# Substitutions in a minibinder against a DUF4178 protein

The surface this binder covers runs from the target's N-terminal loop across exposed strands to a short helical stretch, mixing greasy side chains with scattered charges. The target is a DUF4178 domain-containing protein from an Acidobacteriota bacterium, and the minibinder has 92 residues.

Target sequence: MGMFDYLKCEYPLPDSTVQNETFQTKSLDKVLGDYTITADGRLILHAVSYESVPEEERPYYDKPEWKKPFGKICGSLTSSPTGDVEIAYHGDVRFYTSVGSLENNDYEWFEYQARFTDGKLQWVKRIEQK

Starting binder: SKYSDDDVGVMAAARQAFLESDLIPPDQKEKVLNFLSFIKMIYNPPGDTIVIDGKTYTKDELLDIKFDDEGEEIYKSIVKKARELGLLPPDR

Computed backbone of the complex, before any changes:
């Protein structure tokens, strides 16, 4: 396992059960970014910039944790949207999610593959579990 | 760093589920969410370095920052719960 990005899909999927779920993907930058496949088949990155947070606004300010490096650095940056960026992607994007309860192995895995050429979606299909 | 890529990936994958559920005990919720946000702060910004309080860190230096003992137990509990919930990204 490893890093991934978040993805939402507005383009109609073959199975509408999970149309509104937030998916994960390892096909892109894998830096916990937020992407959308638009209804008209474009790949969008929801870009952000990071800004410093004043020390007194951080979660552990004036608490025992502040005396340690983690407590001081945690919450030291916050993100702000900088606008949507169209990605001129060429290739496949695989994205996935699970729905249900794992307590009794009562869940269903959903995985899709979307083919892009020059940033334009060609098709999307569900990848069947074995 | 003391965290494997798999453990960090599990923590990041759990973020959305934990924000939208009551899976985290109320008295631990703030610490769990702060840790998850810390992981995103390390990975999401572009480049190999991050400037905090006028000091430049590599992302590896930030990943080596230790919790106190309570923080380490919270981290382990999050990883365990996320694996129980099936929030692990598959190898594909």
């Amino acid at each position: 396992m490893g890093m991934f990005d978040y993805l939402k899909c507005e383009y109609p999927l073959p199975d509408s059960t999970v149309q509104n779920e937030t998916f994960q993907t390892k096909s892109l930058d894998k830096v916990l970014g937020d992407y959308t496949i638009t209804a008209d088949g474009r790949l969008i990155l929801h870009a952000v910039s990071y800004e410093s947070v004043p020390e007194e606004e951080r979660p552990y300010y004036d608490k025992p944790e502040w005396k340690k490096p983690f407590g001081k650095i945690c919450g030291s940056l916050t993100s702000s949207p900088t606008g949507d960026v169209e990605i001129a992607y060429h290739g496949d994007v695989r994205f996935y999610t699970s729905v249900g309860s794992l307590e009794n192995n009562d869940y269903e895995w959903f995985e899709y593959q979307a083919r892009f050429t020059d940033g334009k979606l060609q098709w999307v299909k569900r990848i069947e579990q074995k | 760093s003391k965290y494997s890529d798999d453990d960090v990936g599990v923590m990041a994958a759990a973020r959305q589920a934990f924000l939208e559920s009551d899976l985290i005990p109320p008295d631990q919720k703030e610490k769990v969410l702060n840790f998850l946000s810390f992981i995103k702060m390390i990975y999401n910004p572009p480049g190999d370095t991050i400037v905090i309080d006028g000091k430049t860190y590599t992302k590896d230096e930030l990943l080596d920052i230790k919790f106190d003992d309570e923080g380490e137990e919270i981290y382990k509990s999050i990883v365990k719960k996320a694996r129980e919930l099936g929030l692990l990204p598959p190898d594909r």

Every structure and change in binding here comes from computation, not experiment. Each step makes substitutions in the baseline, the best binder so far, and is compared with it.

## Aspartate 68 to serine, proline 90 to valine

Should we expect this pair to leave binding intact, or change it?

Prediction: change it, much for the worse, so the baseline stays. Binder loop residue Asp68 originally touches the target's Lys68, while Pro90 rests on target Tyr96 and Trp109 and makes a backbone hydrogen bond to Lys26. The variant cannot be placed reliably, so its contacts are unknown and neither substitution can be singled out.

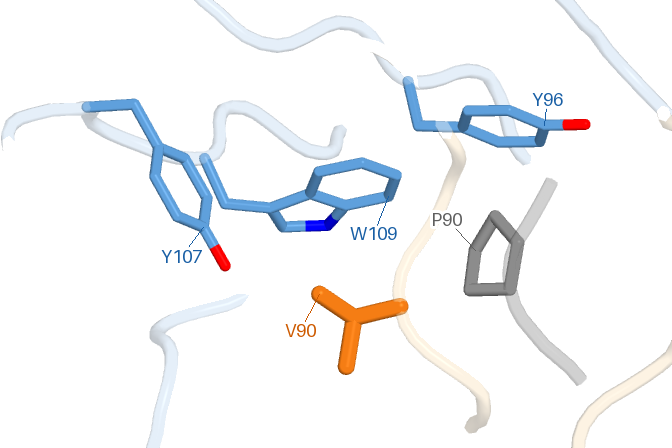
Proline 90 to valine, overlaid on the earlier pose, with the old side chain gray, the new one orange, and target Tyr96, Tyr107 and Trp109 blue. Dashes in these pictures mark polar contacts in a single prediction; the text counts only contacts that most of the models share.

## Lysine 66 to leucine

How should this variant rank against the baseline?

Prediction: above it, and the substitution is kept. In the binder's third helix, Lys66 only grazes the target's Phe70, whereas leucine packs against both Phe70 and Cys74. An uncharged, branched side chain probably suits this greasy patch better, though contacts elsewhere also rearrange.

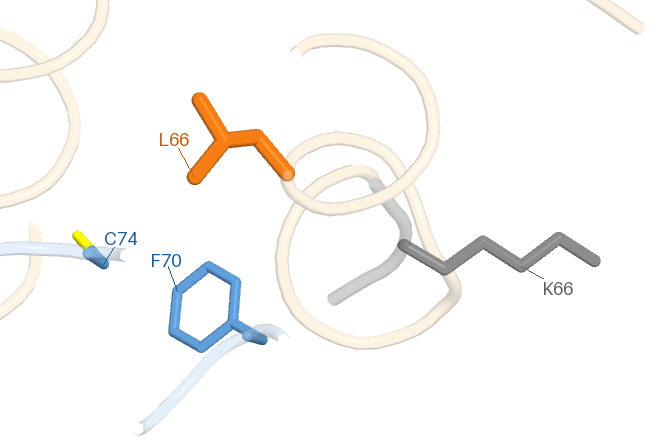
Lysine 66 to leucine beside target Phe70 and Cys74, with the old binder overlaid on the new pose.

## Proline 45 to tyrosine

Does this substitution improve the binder?

Prediction: it appears so, and tyrosine joins the baseline. Just past the binder's second helix, Pro45 lies against target Val48, Ser49 and Tyr50. Tyrosine keeps Tyr50 and trades the others for Leu77. Its larger ring may help by bridging these hydrophobic side chains.

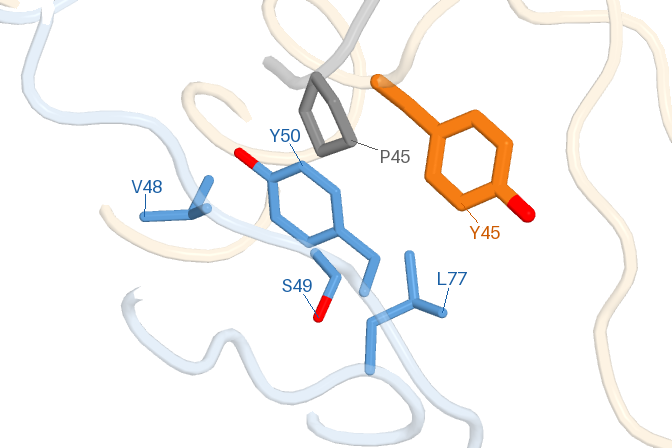
Proline 45 to tyrosine with target Val48, Ser49, Tyr50 and Leu77.

## Asparagine 44 to glutamine, proline 89 to isoleucine

Would you call the result a stronger or weaker binder?

Prediction: neither, so the baseline holds. Binder Asn44 hydrogen-bonds to the target's Val31 backbone and Tyr50; the longer glutamine engages Leu32 instead. In the binder's tail, Pro89 skims target Leu102, while isoleucine meets Gln24, Tyr96 and Trp109. Binder Tyr45 also loses target Leu77, so gains and losses may cancel.

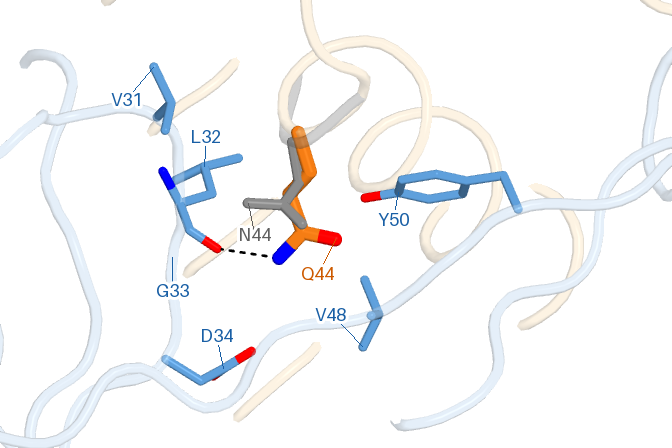
Asparagine 44 to glutamine with target Val31, Leu32, Gly33, Asp34, Val48 and Tyr50.

## Glutamine 16 to glutamate

Will this substitution preserve binding, or alter it?

Prediction: preserve it, and the baseline stands. Both side chains, on the binder's first helix, merely brush the target's Thr22. In this pose the added charge seems to have little to work with.

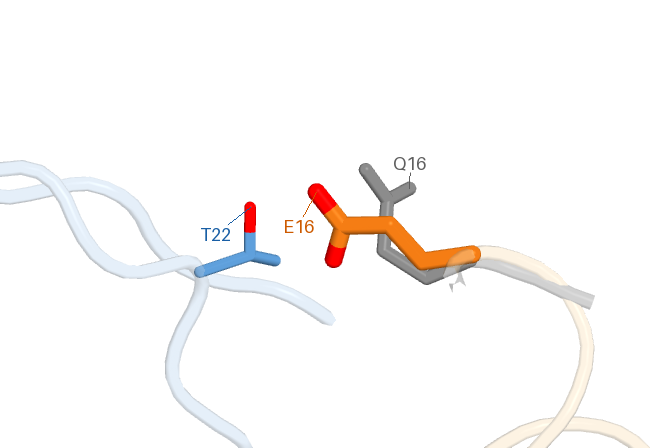
Glutamine 16 to glutamate near target Thr22.

## Asparagine 34 to valine

Where should this variant sit relative to the baseline?

Prediction: level with it, so asparagine stays. Asn34, in the binder's second helix, contacts the target's Pro59. Valine adds Cys74, but the extra nonpolar contact is apparently too modest to matter.

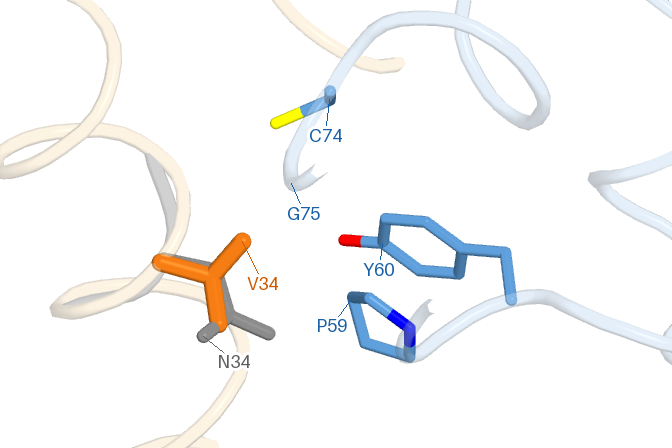
Asparagine 34 to valine with target Pro59, Tyr60, Cys74 and Gly75.

## Glutamate 70 to asparagine

Is the binder better for this substitution?

Prediction: it appears not; little changes, and glutamate remains. Glu70, in the binder's fourth helix, touches the target's Phe70 and sits near its like-charged Glu65. Asparagine keeps the ring contact and removes the charge pairing, which was perhaps already screened by water.

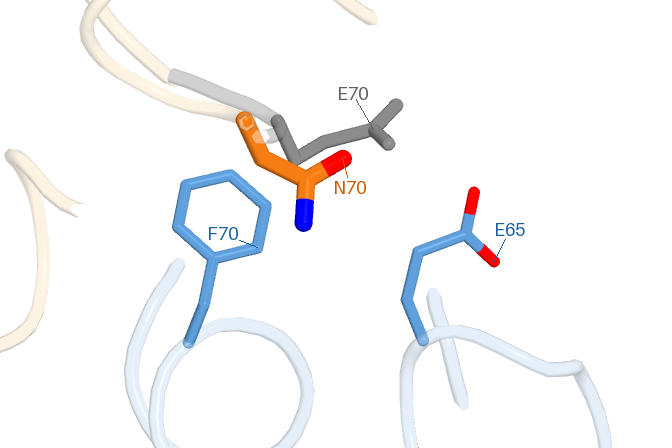
Glutamate 70 to asparagine beside target Glu65 and Phe70.

## Arginine 15 to leucine, phenylalanine 35 to arginine

Does this pair make a stronger or weaker binder?

Prediction: stronger, and both are carried forward. Binder position 15 has no stable target contact either way, and Arg35 lies on the target's Phe70 as phenylalanine did. The pose shifts, however. Binder Gln16 now hydrogen-bonds to target Tyr6 and binder Asn34 to target Tyr60, while binder Ala12 lets go of Tyr6 and Leu32. The new seating may explain the gain, but neither substitution can claim it alone.

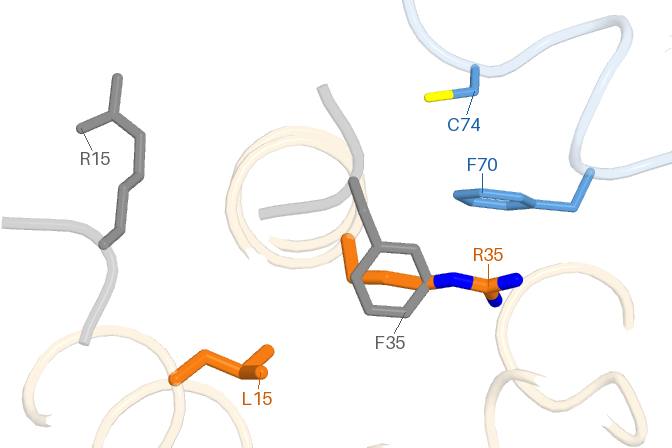
Phenylalanine 35 to arginine and arginine 15 to leucine, with target Phe70 and Cys74.

## Valine 10 to isoleucine, leucine 23 to isoleucine

Should binding survive these substitutions unchanged?

Prediction: essentially yes, and the baseline is retained. Binder position 10 stays at the fringe of the target's Gly2, and loop position 23 still leans on target Leu102. These similar hydrophobic side chains seem to do the same jobs.

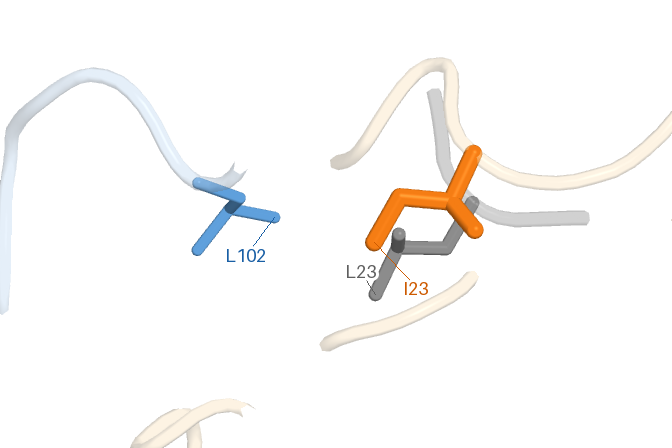
Leucine 23 to isoleucine against target Leu102.

## Glutamine 16 to glutamate, leucine 63 to isoleucine

How does this pair rank against the baseline?

Prediction: above it, and both are adopted. Binder Glu16 packs against and hydrogen-bonds to the target's Tyr6, as glutamine did, and position 63 has no lasting target contact before or after. A carboxylate can accept a strong hydrogen bond from tyrosine, a partner missing when glutamate was tried in the earlier pose. That is only a possible explanation, since Ile63 could contribute indirectly.

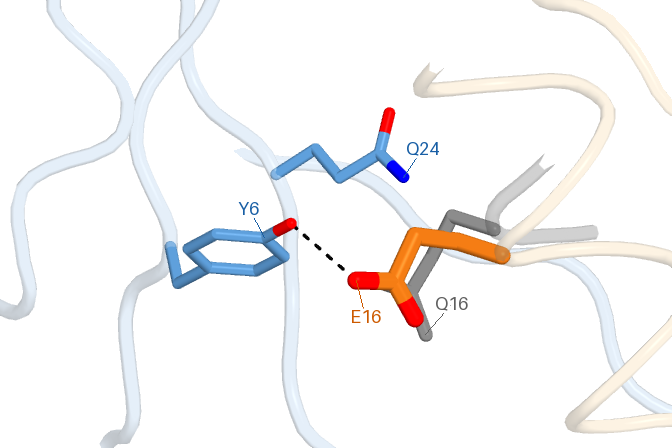
Glutamine 16 to glutamate with target Tyr6 and Gln24.

## Proline 89 to isoleucine

Does this substitution, made alone, improve the binder?

Prediction: apparently not; binding is comparable, and proline stays. Binder Pro89 now rests on target Tyr96 and Trp109, while isoleucine finds no consistent partner. Losing these contacts costs little, suggesting that this tail position carries little load.

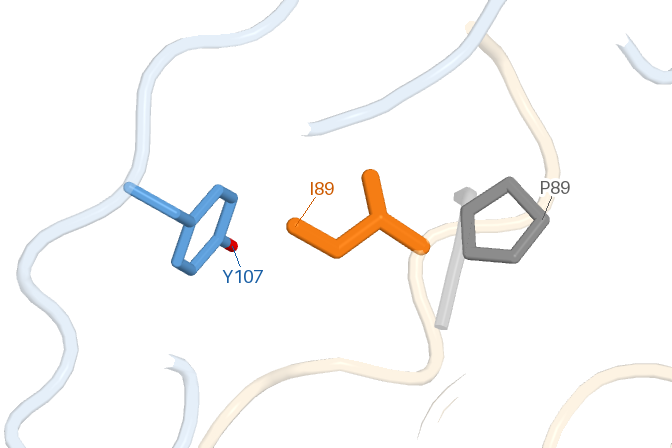
Proline 89 to isoleucine near target Tyr107, with the old binder overlaid on the new pose.

## Serine 21 to tryptophan

Would you call this variant stronger or weaker?

Prediction: neither, and it is set aside. Ser21, in the binder's first helix, hardly reaches the target's Tyr107. Tryptophan spreads across that ring and the target stretch from Ser98 to Leu102, while binder Leu85 loses Leu102. The broader footprint may partly just replace existing packing.

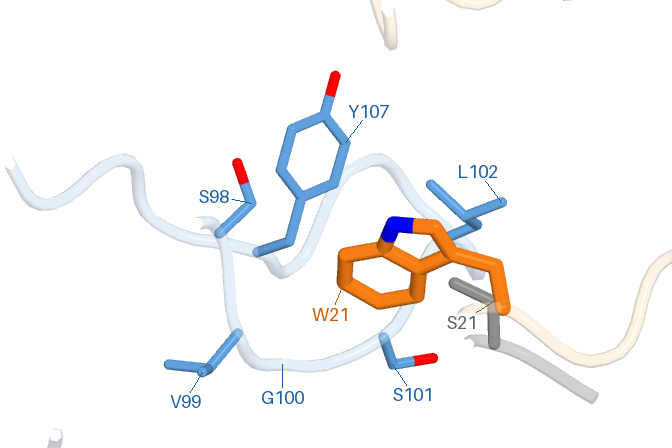
Serine 21 to tryptophan with target Ser98, Val99, Gly100, Ser101, Leu102 and Tyr107.

## Aspartate 6 to glycine, aspartate 68 to asparagine

Should we expect binding to hold, or to change?

Prediction: to change for the worse, so both are dropped. Asp6, in the binder's first helix, hydrogen-bonds to the backbone of target Met1 and Gly2. Glycine has no side chain to do so and barely reaches them. Binder position 68 also loses a faint contact with target Phe70. The missing hydrogen bonds are a plausible cause, though not an isolated one.

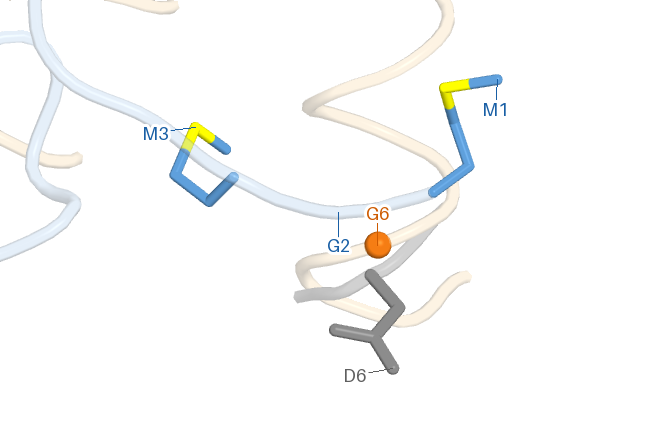
Aspartate 6 to glycine beside target Met1, Gly2 and Met3.

## Isoleucine 52 to glutamine

Where does this variant rank against the baseline?

Prediction: level with it, and isoleucine remains. On the binder's first strand, Ile52 packs against target Ile73 and Leu77. Glutamine keeps both and adds a hydrogen bond to target Ser76, which may offset the cost of a polar group in a greasy spot.

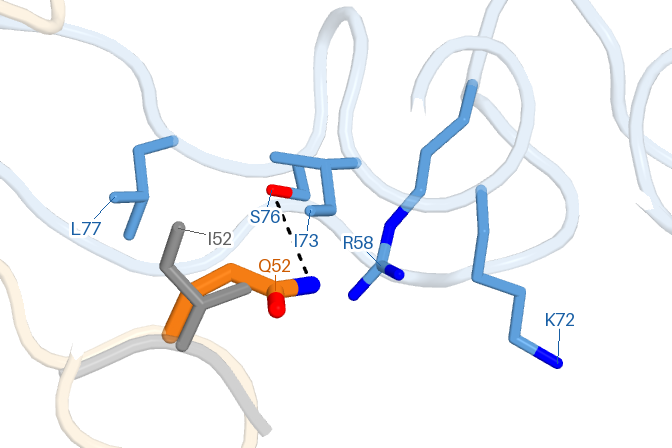
Isoleucine 52 to glutamine with target Arg58, Lys72, Ile73, Ser76 and Leu77.

## Aspartate 6 to tyrosine, arginine 35 to lysine

Do these substitutions improve the binder?

Prediction: it appears not; binding worsens, and the baseline stays. The binder's new Tyr6 lies against target Met1 and Gly2 without aspartate's backbone hydrogen bonds. Binder Lys35 contacts target Phe70 as arginine did. As with glycine, the loss points toward position 6, but again a second substitution could share the blame.

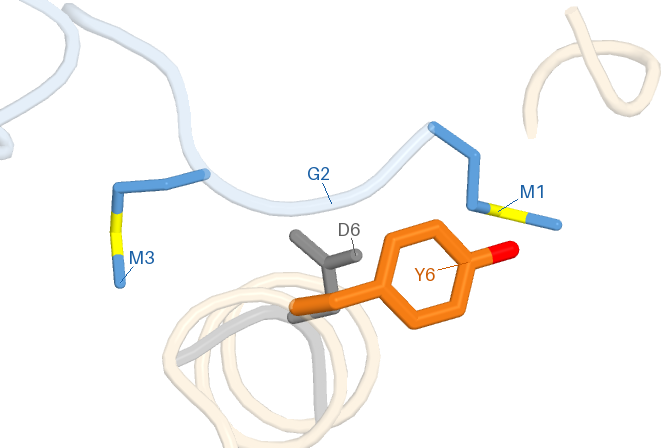
Aspartate 6 to tyrosine beside target Met1, Gly2 and Met3.

## Arginine 35 to tyrosine, leucine 85 to lysine

Is the result a stronger or weaker binder?

Prediction: comparable to before, and neither is kept. Binder Tyr35 maintains the contact with target Phe70. In the fourth helix, Leu85 packs against target Leu102, whereas lysine only skirts Leu102 and Tyr107. Either both positions are tolerant or their effects cancel.

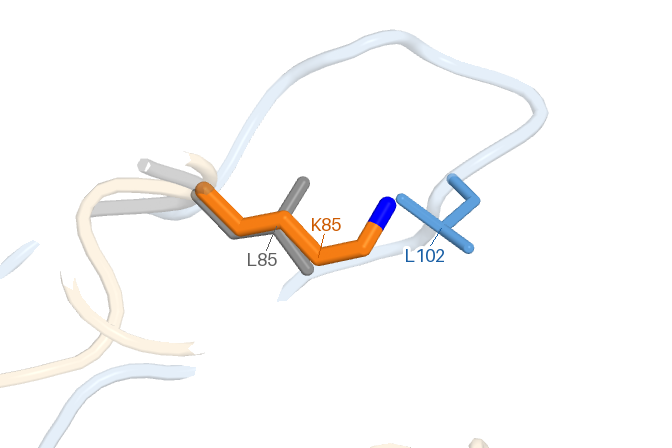
Leucine 85 to lysine near target Leu102.

## The resulting design

The best design carries lysine 66 to leucine, proline 45 to tyrosine, arginine 15 to leucine, phenylalanine 35 to arginine, glutamine 16 to glutamate and leucine 63 to isoleucine. It is predicted to bind far better than the starting binder, with a confidently modelled interface.

Final binder: SKYSDDDVGVMAAALEAFLESDLIPPDQKEKVLNRLSFIKMIYNYPGDTIVIDGKTYTKDELIDILFDDEGEEIYKSIVKKARELGLLPPDR

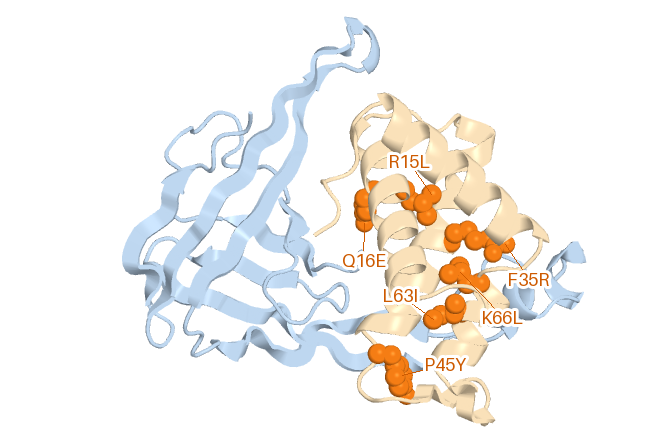
The final complex, with the target pale blue, the binder pale orange and side chains that differ from the start as orange spheres.

## What this target wants

The predictions favor hydrophobic cover over the target's Tyr50, Phe70, Ile73, Cys74 and Leu77, supplied by binder Phe38, Met41, Tyr45, Ile52, Tyr57 and Ile65. The clearest individual gains come from an aromatic ring at binder position 45 and leucine at 66, although Leu66 is not among the final pose's main contacts. Binder position 35 reaches target Phe70 with either a ring or a long basic side chain.

At the target's N-terminal end, they favor hydrogen-bond acceptors: binder Asp6 for the Met1 and Gly2 backbone, and binder Glu16 for Tyr6. Between these, binder Val8, Ala12 and Ala13 offer small nonpolar side chains to target Met3 and Phe4.

They argue against replacing binder Asp6, or changing Asp68 and Pro90 together, though all that evidence comes from paired substitutions. Extra contact alone, as at binder positions 21 and 34, brings no predicted benefit.